Editing a minibinder against a bacterial MarR regulator

The target is a bacterial DNA-binding transcriptional regulator of the MarR family, or possibly one domain of it.

Target sequence: MSGKPLSPQELRIWHAFKMMGEDVLERVGRDISDATGLSGADFGVLSRLADLGKGQMRQQVLAQSLGWDKSRLSHHLTRMQQRQLIERQEADQRVVLVVLTKQGKAKLDAARPIHAESIRRNLLARLSQQQIETIVRVSNLLGEDV

The starting binder, 73 residues long: SDFAEIRSSFGRILNKLDKAYDAFFELVAEAGGEDSEEFKEIDKLFHAMFKIYHRAFDKFEALEEEEEAAEEQ

Structure prediction before any mutation:
Amino acid sequence: MSGKPLSPQELRIWHAFKMMGEDVLERVGRDISDATGLSGADFGVLSRLADLGKGQMRQQVLAQSLGWDKSRLSHHLTRMQQRQLIERQEADQRVVLVVLTKQGKAKLDAARPIHAESIRRNLLARLSQQQIETIVRVSNLLGEDV
Amino acid sequence: SDFAEIRSSFGRILNKLDKAYDAFFELVAEAGGEDSEEFKEIDKLFHAMFKIYHRAFDKFEALEEEEEAAEEQ
Repeated sequence: MSGKPLSPQELRIWHAFKMMGEDVLERVGRDISDATGLSGADFGVLSRLADLGKGQMRQQVLAQSLGWDKSRLSHHLTRMQQRQLIERQEADQRVVLVVLTKQGKAKLDAARPIHAESIRRNLLARLSQQQIETIVRVSNLLGEDV
Repeated sequence: SDFAEIRSSFGRILNKLDKAYDAFFELVAEAGGEDSEEFKEIDKLFHAMFKIYHRAFDKFEALEEEEEAAEEQ
């Protein structure tokens, strides 16, 4: 029984879950990029540095927070550094510190209202309060420690 | 305004480039080819494209802001 294909209903649920994430995240990222030139990934890095790191984070901690592998984050940060949005400092041979610049902060601040409006338009305004509450409950359930 | 439309179009292009780069990197990472000359060549070309398109975005963003400031007088 373990290897049995998903039923049509199970596939429908899976596809709905995947498409919901892809559609909404795509629209939000597009709205930010159209207005500010920041990608969704750029915004994710900048917002974590500002909100979780109080302006700086160890690169490994940032990668864990994003759910990215170390190499992917390193390459993305190189592009952001070339745009002067962040800097990297080596605290010792094993620790890289990612630091939010004034320019990165300014870009983030310009993007925040666009990000908020996009989420409201593309997600929150389209759902009932009960549906929103259900999303939070399901997110907590699926995010439970394993 | 025309400047806002052009700026927005470059923003859209940048979003597509970012997605293309992520797809490229994911493929290479799965194959373990990050040290290959092909990866390094393509990575360099992507970075050059990002630099050029970001510069274009910034140019038209600045023109848009100048136009708005002039209209407020």

The site is mostly helical. It takes in the target's E26 to D34, the stretch from A35 to S39, a largely basic helix from S71 to R83, and K107. The binder meets it with two helices and the loop between them.

All complexes here are modeled, and all binding outcomes are predictions drawn from them, not measurements. Each mutant is made from the best design so far, the incumbent, and compared with it.

Q: Binder N15, in the first helix, rests against the target's S33. True or false: with N to F at position 15, the binder is predicted to bind less well than the incumbent.

A: False; it is predicted to bind better. F15 lies across the target's E26, G29, R30 and S33, with a backbone hydrogen bond to S33. Glycine has no side chain, so G29 probably leaves room for the ring, and the added packing seems to outweigh a lost salt bridge between binder K19 and target E26. The edit is kept.

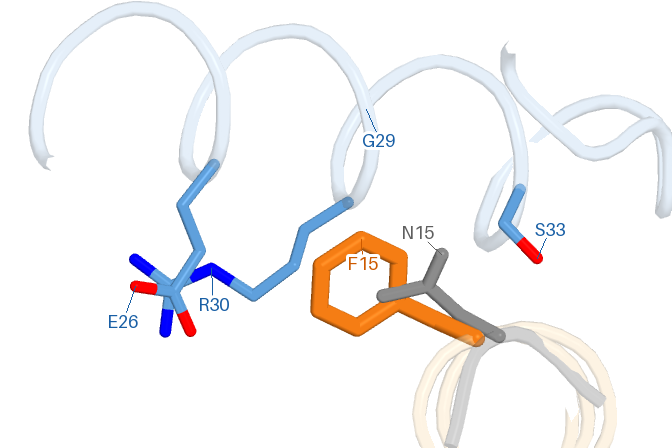
N to F at position 15 beside target E26, G29, R30 and S33, with the old side chain gray, the new one orange and target residues blue. Only one of the repeated predictions is pictured each time, with dashes for its possible hydrogen bonds; the text follows the consensus of the predictions, so the two can differ.

Q: Binder F15 covers that patch, while H47, in the second helix, packs against target R79 and hydrogen-bonds to the backbone of target H75. Is it correct that F to R at position 15 with H to D at position 47 outperforms the incumbent in the model?

A: Incorrect; it underperforms badly, and no reliable complex emerges. Trading the ring for a positive charge near target R30 is a plausible cause, though the edits are not separated.

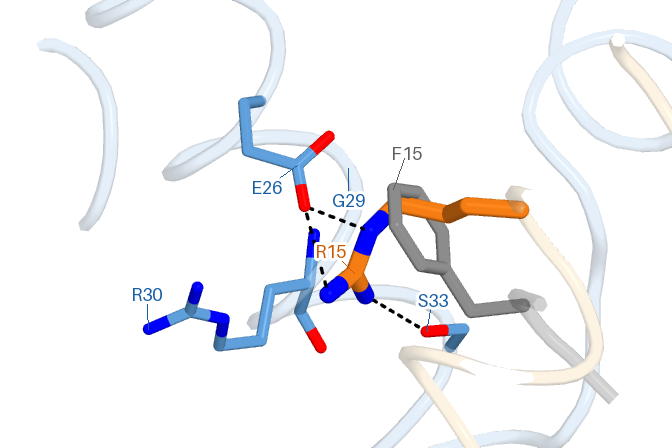
F to R at position 15, with target E26, G29, R30 and S33.

Q: Besides F15 on its patch, the binder has H54 packed and hydrogen-bonded against target R83, and F57 on target A35, T36 and G37. Is predicted binding worse after F to N at position 15, H to N at position 54 and F to Y at position 57?

A: Yes, far worse, with no dependable pose. The starting design docks with N15, so that reversal is probably not the whole explanation. The edits at 54 and 57 may weaken the second helix's hold.

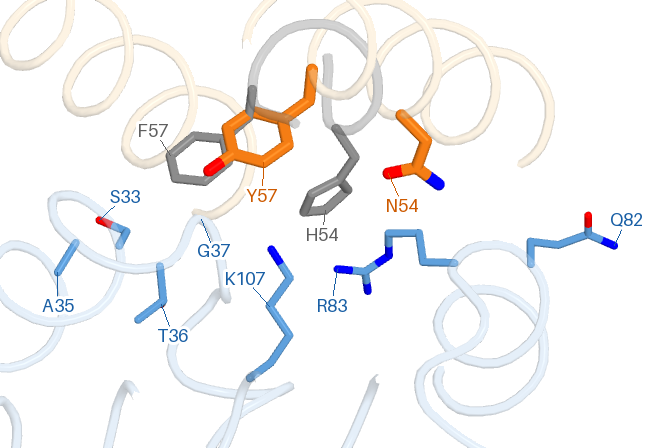
F to Y at position 57 and H to N at position 54, near target A35, T36, G37 and R83.

Q: Binder S8 grazes target D34, F50 leans on target R79, and E66 has no lasting contact. Do S to A at position 8, F to Y at position 50 and E to A at position 66 reduce predicted affinity?

A: Yes, it seems to fall sharply, and the binder's placement becomes uncertain. The contacts do not explain so large a loss from such mild edits.

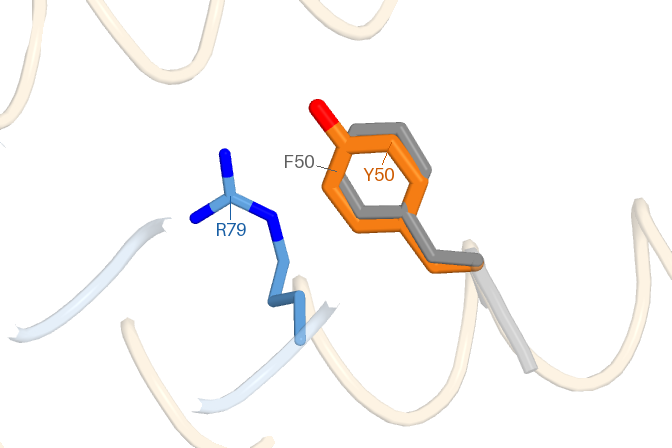
F to Y at position 50, next to target R79.

Q: Binder D43 hydrogen-bonds to target H75, and F57 sits on target A35 to G37. So, D to E at position 43 with F to Y at position 57: good idea or bad idea?

A: Bad idea; predicted binding drops, and the model settles on no trustworthy pose. Both mutants with Y57 have lost ground, hinting that a hydroxyl fits poorly against these small residues, but neither tests it alone.

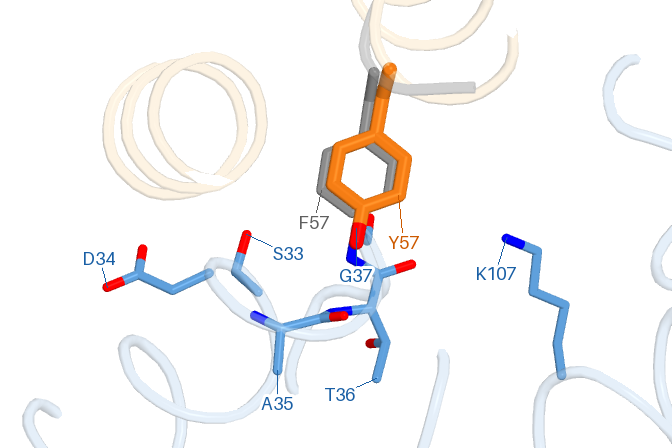
F to Y at position 57, with target A35, T36 and G37.

Q: Binder A29, late in the first helix, makes no regular contact, while H47 touches target H75 and R79. True or false: with A to Q at position 29 and H to N at position 47, predicted binding falls below the incumbent's.

A: False; predicted binding improves. Q29 hydrogen-bonds to target D69, and N47 still packs against target R79 but gives up the bond to H75. Glutamine's reach may add a polar anchor at the rim, though either edit could be responsible. Both carry forward.

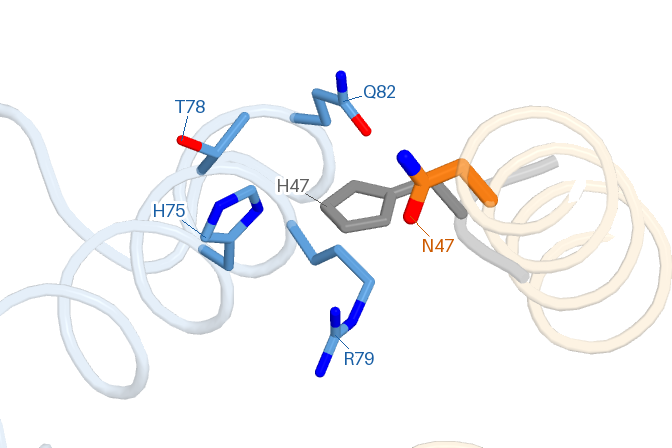
H to N at position 47, among target H75, T78, R79 and Q82.

Q: Binder D18 lies against target S39, D22 forms a salt bridge with target R72, and F57 covers target A35 to G37. Is it correct to expect better binding from D to N at position 18, D to Y at position 22 and F to N at position 57?

A: Incorrect; the prediction is much poorer and offers no credible pose. The mutant removes two acids facing a basic surface, along with a packing ring, and any of these losses could matter.

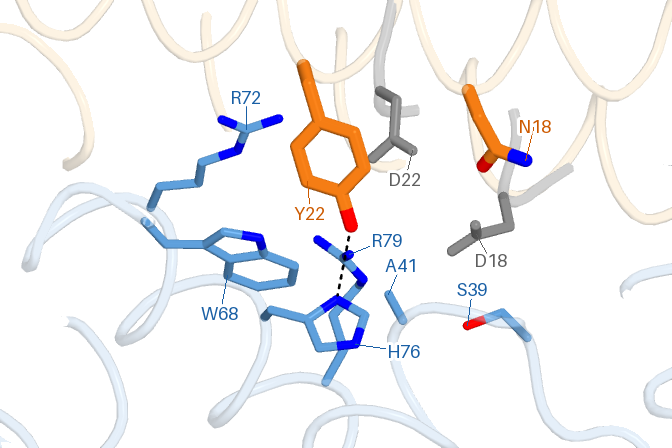
D to Y at position 22 and D to N at position 18, near target S39, R72, H76 and R79.

Q: Binder H54 packs and hydrogen-bonds against target R83, and D58 just brushes target K107. Is predicted binding worse after H to W at position 54 and D to L at position 58?

A: No, it is predicted to be better. W54 loses the hydrogen bond but spans the target's G37, R83, L85 and K107, while L58 only skims target Q103 and K107. Binder L14 also settles against target G37. The broad indole plausibly fills space that histidine cannot, although it is not tested alone. Both edits join the incumbent.

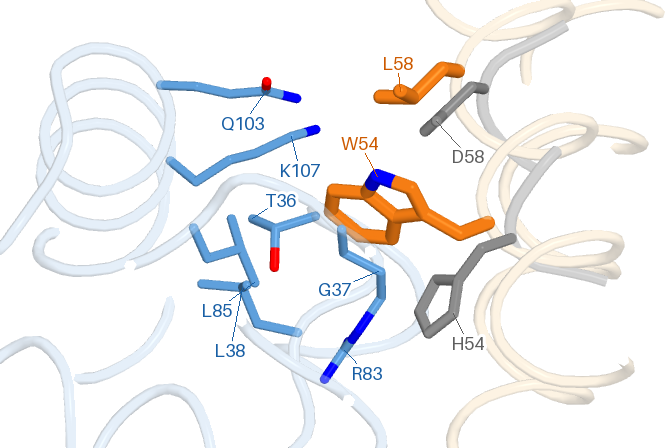
H to W at position 54 and D to L at position 58, with target G37, R83, L85, Q103 and K107.

Q: Binder S8 is only just in reach of target D34. Does S to K at position 8 reduce predicted affinity?

A: No, it seems steady. K8 packs against target D34 without forming a salt bridge, and binder F57 loses touch with target A35. This peripheral contact apparently adds little, and the edit is not kept.

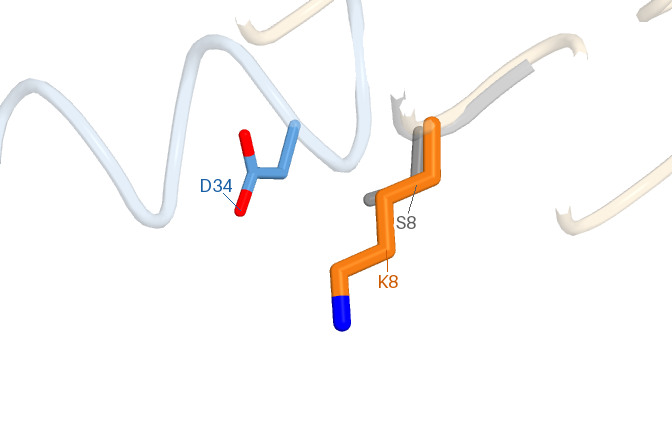
S to K at position 8, beside target D34.

Q: Binder S8 grazes target D34, D18 rests on target S39, and E34, in the loop, hydrogen-bonds to target S71. How about S to K at position 8, D to E at position 18 and E to L at position 34: good idea or bad?

A: Neither, really; predicted binding holds steady. K8 again meets target D34, and E18 hydrogen-bonds to target S39 but nears the like charge of target D42. L34 hardly reaches target S71, and binder F15 loses its backbone bond to target S33. Gains and losses may cancel, and the incumbent stays.

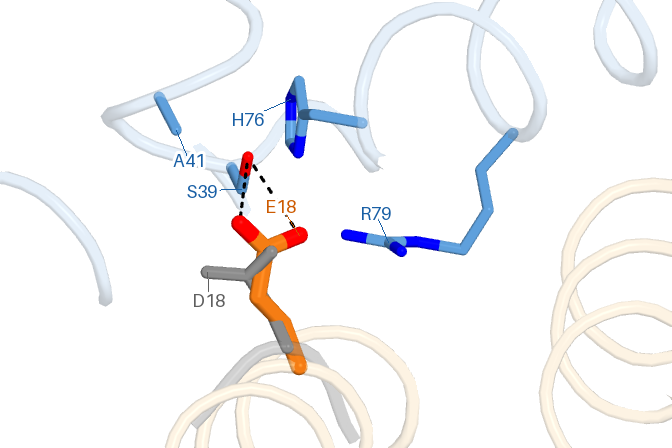
D to E at position 18, with target S39, A41, H76 and R79.

Q: Binder D43 now only brushes target H75, F50 packs against target R79, and K51 has no stable contact. True or false: with D to E at position 43, F to Y at position 50 and K to L at position 51, predicted binding is weaker than the incumbent's.

A: False; it is predicted to be stronger. E43 packs and hydrogen-bonds against target H75 and forms a salt bridge with target R79, likely thanks to glutamate's extra length. Y50 and L51 both lie against target R83, whose long side chain offers nonpolar surface. Binder F46 gains contact with target R79, and W54 with target L38. All three edits are kept. E43 and Y50 each appeared in a losing mutant earlier, so the accompanying residues seem to matter.

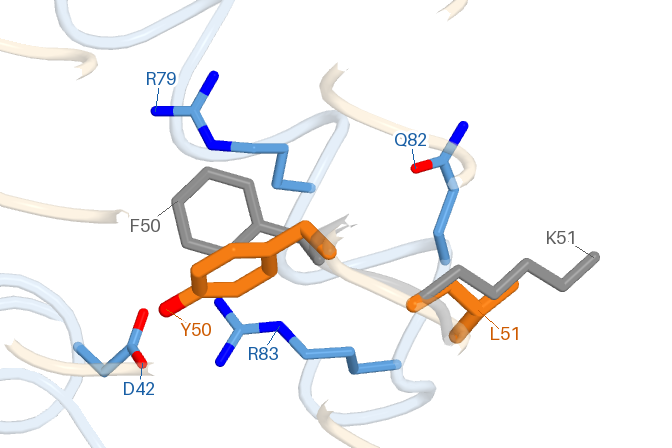
F to Y at position 50 and K to L at position 51, near target R79, Q82 and R83.

Q: Binder D18 still sits against target S39. Is it correct that D to E at position 18, alone, outperforms the incumbent in the model?

A: Incorrect; performance is on par. E18 gains a hydrogen bond to target S39, perhaps offset by its closeness to target D42 and the loss of binder D22's salt bridge with target R72. D18 stays.

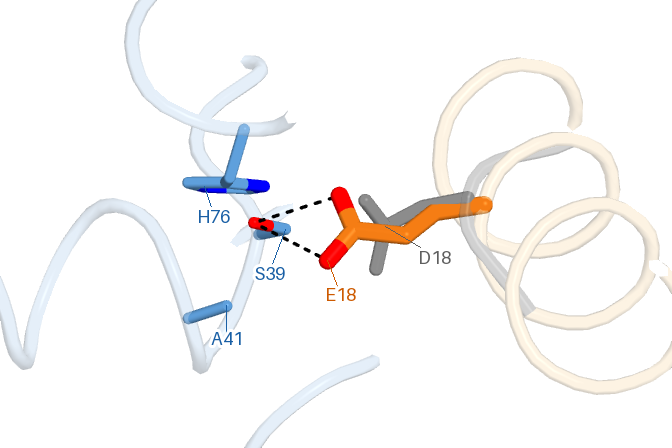
D to E at position 18, beside target S39, A41 and H76.

Q: Binder R12 holds target D34 by a salt bridge and a backbone hydrogen bond, and lies against target R30 despite their like charges. Binder Y21 packs and hydrogen-bonds against target R79. Is predicted binding worse after R to F at position 12 and Y to R at position 21?

A: Yes, much worse, and no convincing complex forms. Phenylalanine cannot pair with an acid, and R21 would face another arginine, so either edit could be the cause.

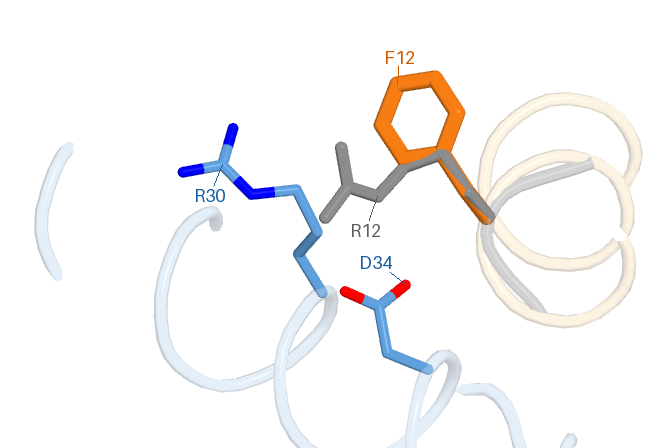
R to F at position 12 near target R30 and D34, with the mutant laid onto the earlier design's pose.

Q: Binder F46 packs against target R79, and F57 against target A35 to G37. Do F to R at position 46 and F to L at position 57 reduce predicted affinity?

A: Yes, it seems to drop steeply, leaving the pose in doubt. R46 may repel target R79, and leucine may cover the flat patch less well than a ring. Their shares cannot be told apart.

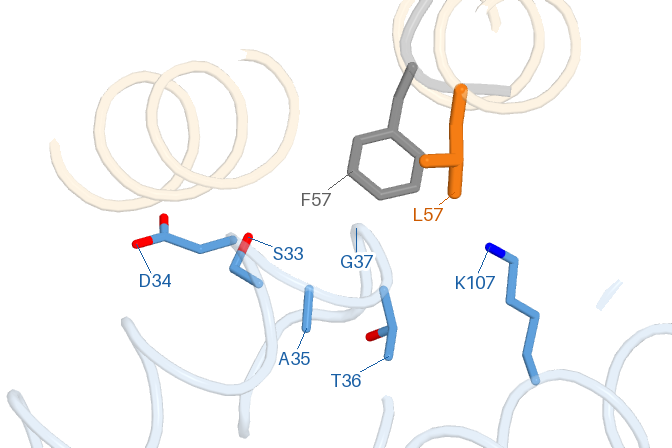
F to L at position 57 near target A35, T36 and G37, with the mutant laid onto the earlier design's pose.

Q: Binder D18 touches target S39, while G33, in the loop, makes no consistent contact. D to E at position 18 with G to L at position 33: good idea or bad?

A: Neither; predicted binding is about the same. E18 repeats the trade it makes alone, and L33 stays clear of the target, which probably explains its lack of effect. Neither is kept.

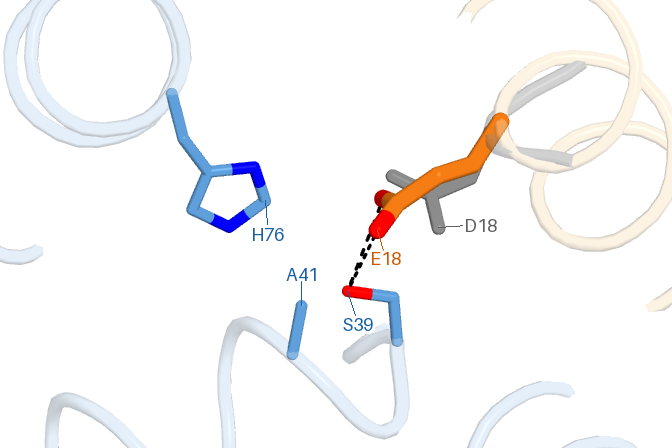
D to E at position 18, with target S39, A41 and H76.

Q: Binder E34 hydrogen-bonds to target S71, and F46 rests on target R79. True or false: with E to N at position 34 and F to I at position 46, predicted binding no longer matches the incumbent's.

A: True, it is predicted to bind less well. Neither new residue holds a contact. The binder also loses hydrogen bonds from Y21 to target R79 and Q29 to target D69, plus F39's packing on target H75. In return, binder D18 pairs with target R79 and L51 meets target Q82. An earlier mutant gives up E34's bond at no net cost, so the missing ring at 46 is the likelier cause.

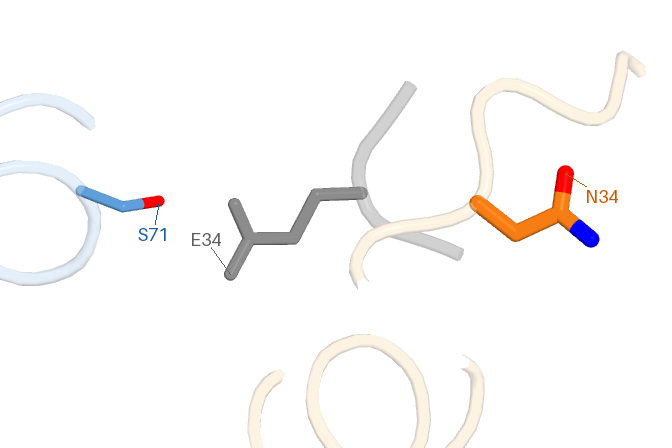
E to N at position 34, beside target S71.

Q: Binder S8 grazes target D34, D18 meets target S39, and I42 has no steady hold on the target. Is it correct to expect better binding from S to K at position 8, D to E at position 18 and I to K at position 42?

A: Incorrect; it is predicted to be far worse, and the binder shifts position. Neither lysine finds a lasting contact, E18 brushes the target's R12, and the binder's own R12 loses its packing on target R30 and backbone bond to target D34. K8 and E18 are tolerated in earlier mutants, so suspicion falls on K42, which may disturb packing between the binder's helices.

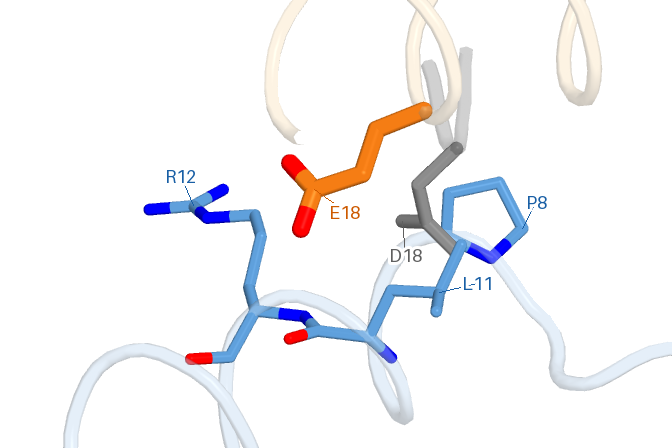
D to E at position 18 near target P8, L11 and R12, with the old binder laid onto the new pose.

Q: Binder E43 engages target H75 and R79, and Y50 lies against target R83. Is predicted binding worse after E to D at position 43 and Y to D at position 50?

A: Yes, it is worse. D43 scarcely reaches its former partners, while D50 packs against target R79 and forms a salt bridge with target R83. Binder N47 and L51 gain contact with target Q82, and W54 bonds to the backbone of target R83. However, binder Y21 loses its bond to target R79, F46 its packing there, and L51 its packing on target R83. Complementary charge apparently cannot make up for lost reach and packing.

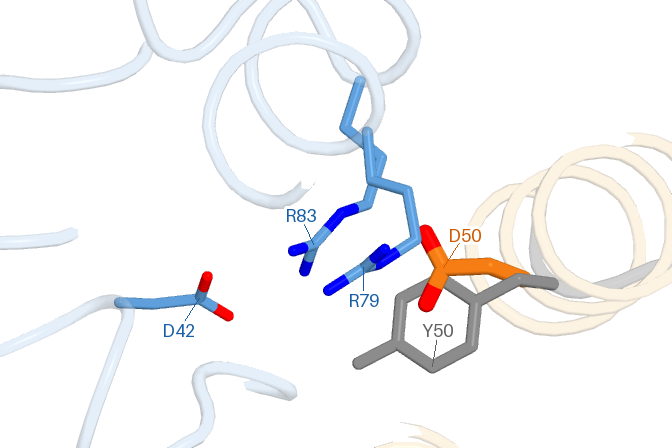
Y to D at position 50, with target D42, R79 and R83.

The last incumbent is the best design overall, carrying F15, Q29, E43, N47, Y50, L51, W54 and L58. It is predicted to bind far better than the start, with a confidently modeled interface.

Final sequence: SDFAEIRSSFGRILFKLDKAYDAFFELVQEAGGEDSEEFKEIEKLFNAMYLIYWRAFLKFEALEEEEEAAEEQ

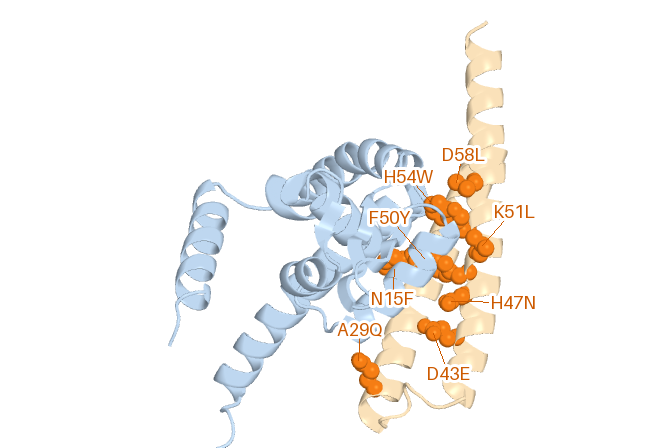
The whole final complex, with the target pale blue, the binder pale orange and side chains that differ from the start as orange spheres.

What does this target want from a binder? The predictions favor broad rings over its small residues: F15 across target G29 and S33, W54 between target G37, L85 and R83, and F57 on target A35 to G37. Only F15's benefit is shown in isolation. Every mutant replacing F57 loses, though always alongside other edits.

Along the target's basic helix, they favor aromatic and nonpolar packing from binder Y21, F25, F39, F46, Y50 and L51, together with acids that reach their partners: E43 to target H75 and R79, and D22 to target R72. Around the rim, the favored design pairs binder R12 with target D34, Q29 with target D69, and E61 with target K107.

The predictions argue against placing arginine opposite the target's arginines, shrinking the interface rings and putting a charge at binder position 42, though these lessons come from combined edits. Lysine at binder position 8, glutamate at 18 and leucine at 33 bring no predicted gain.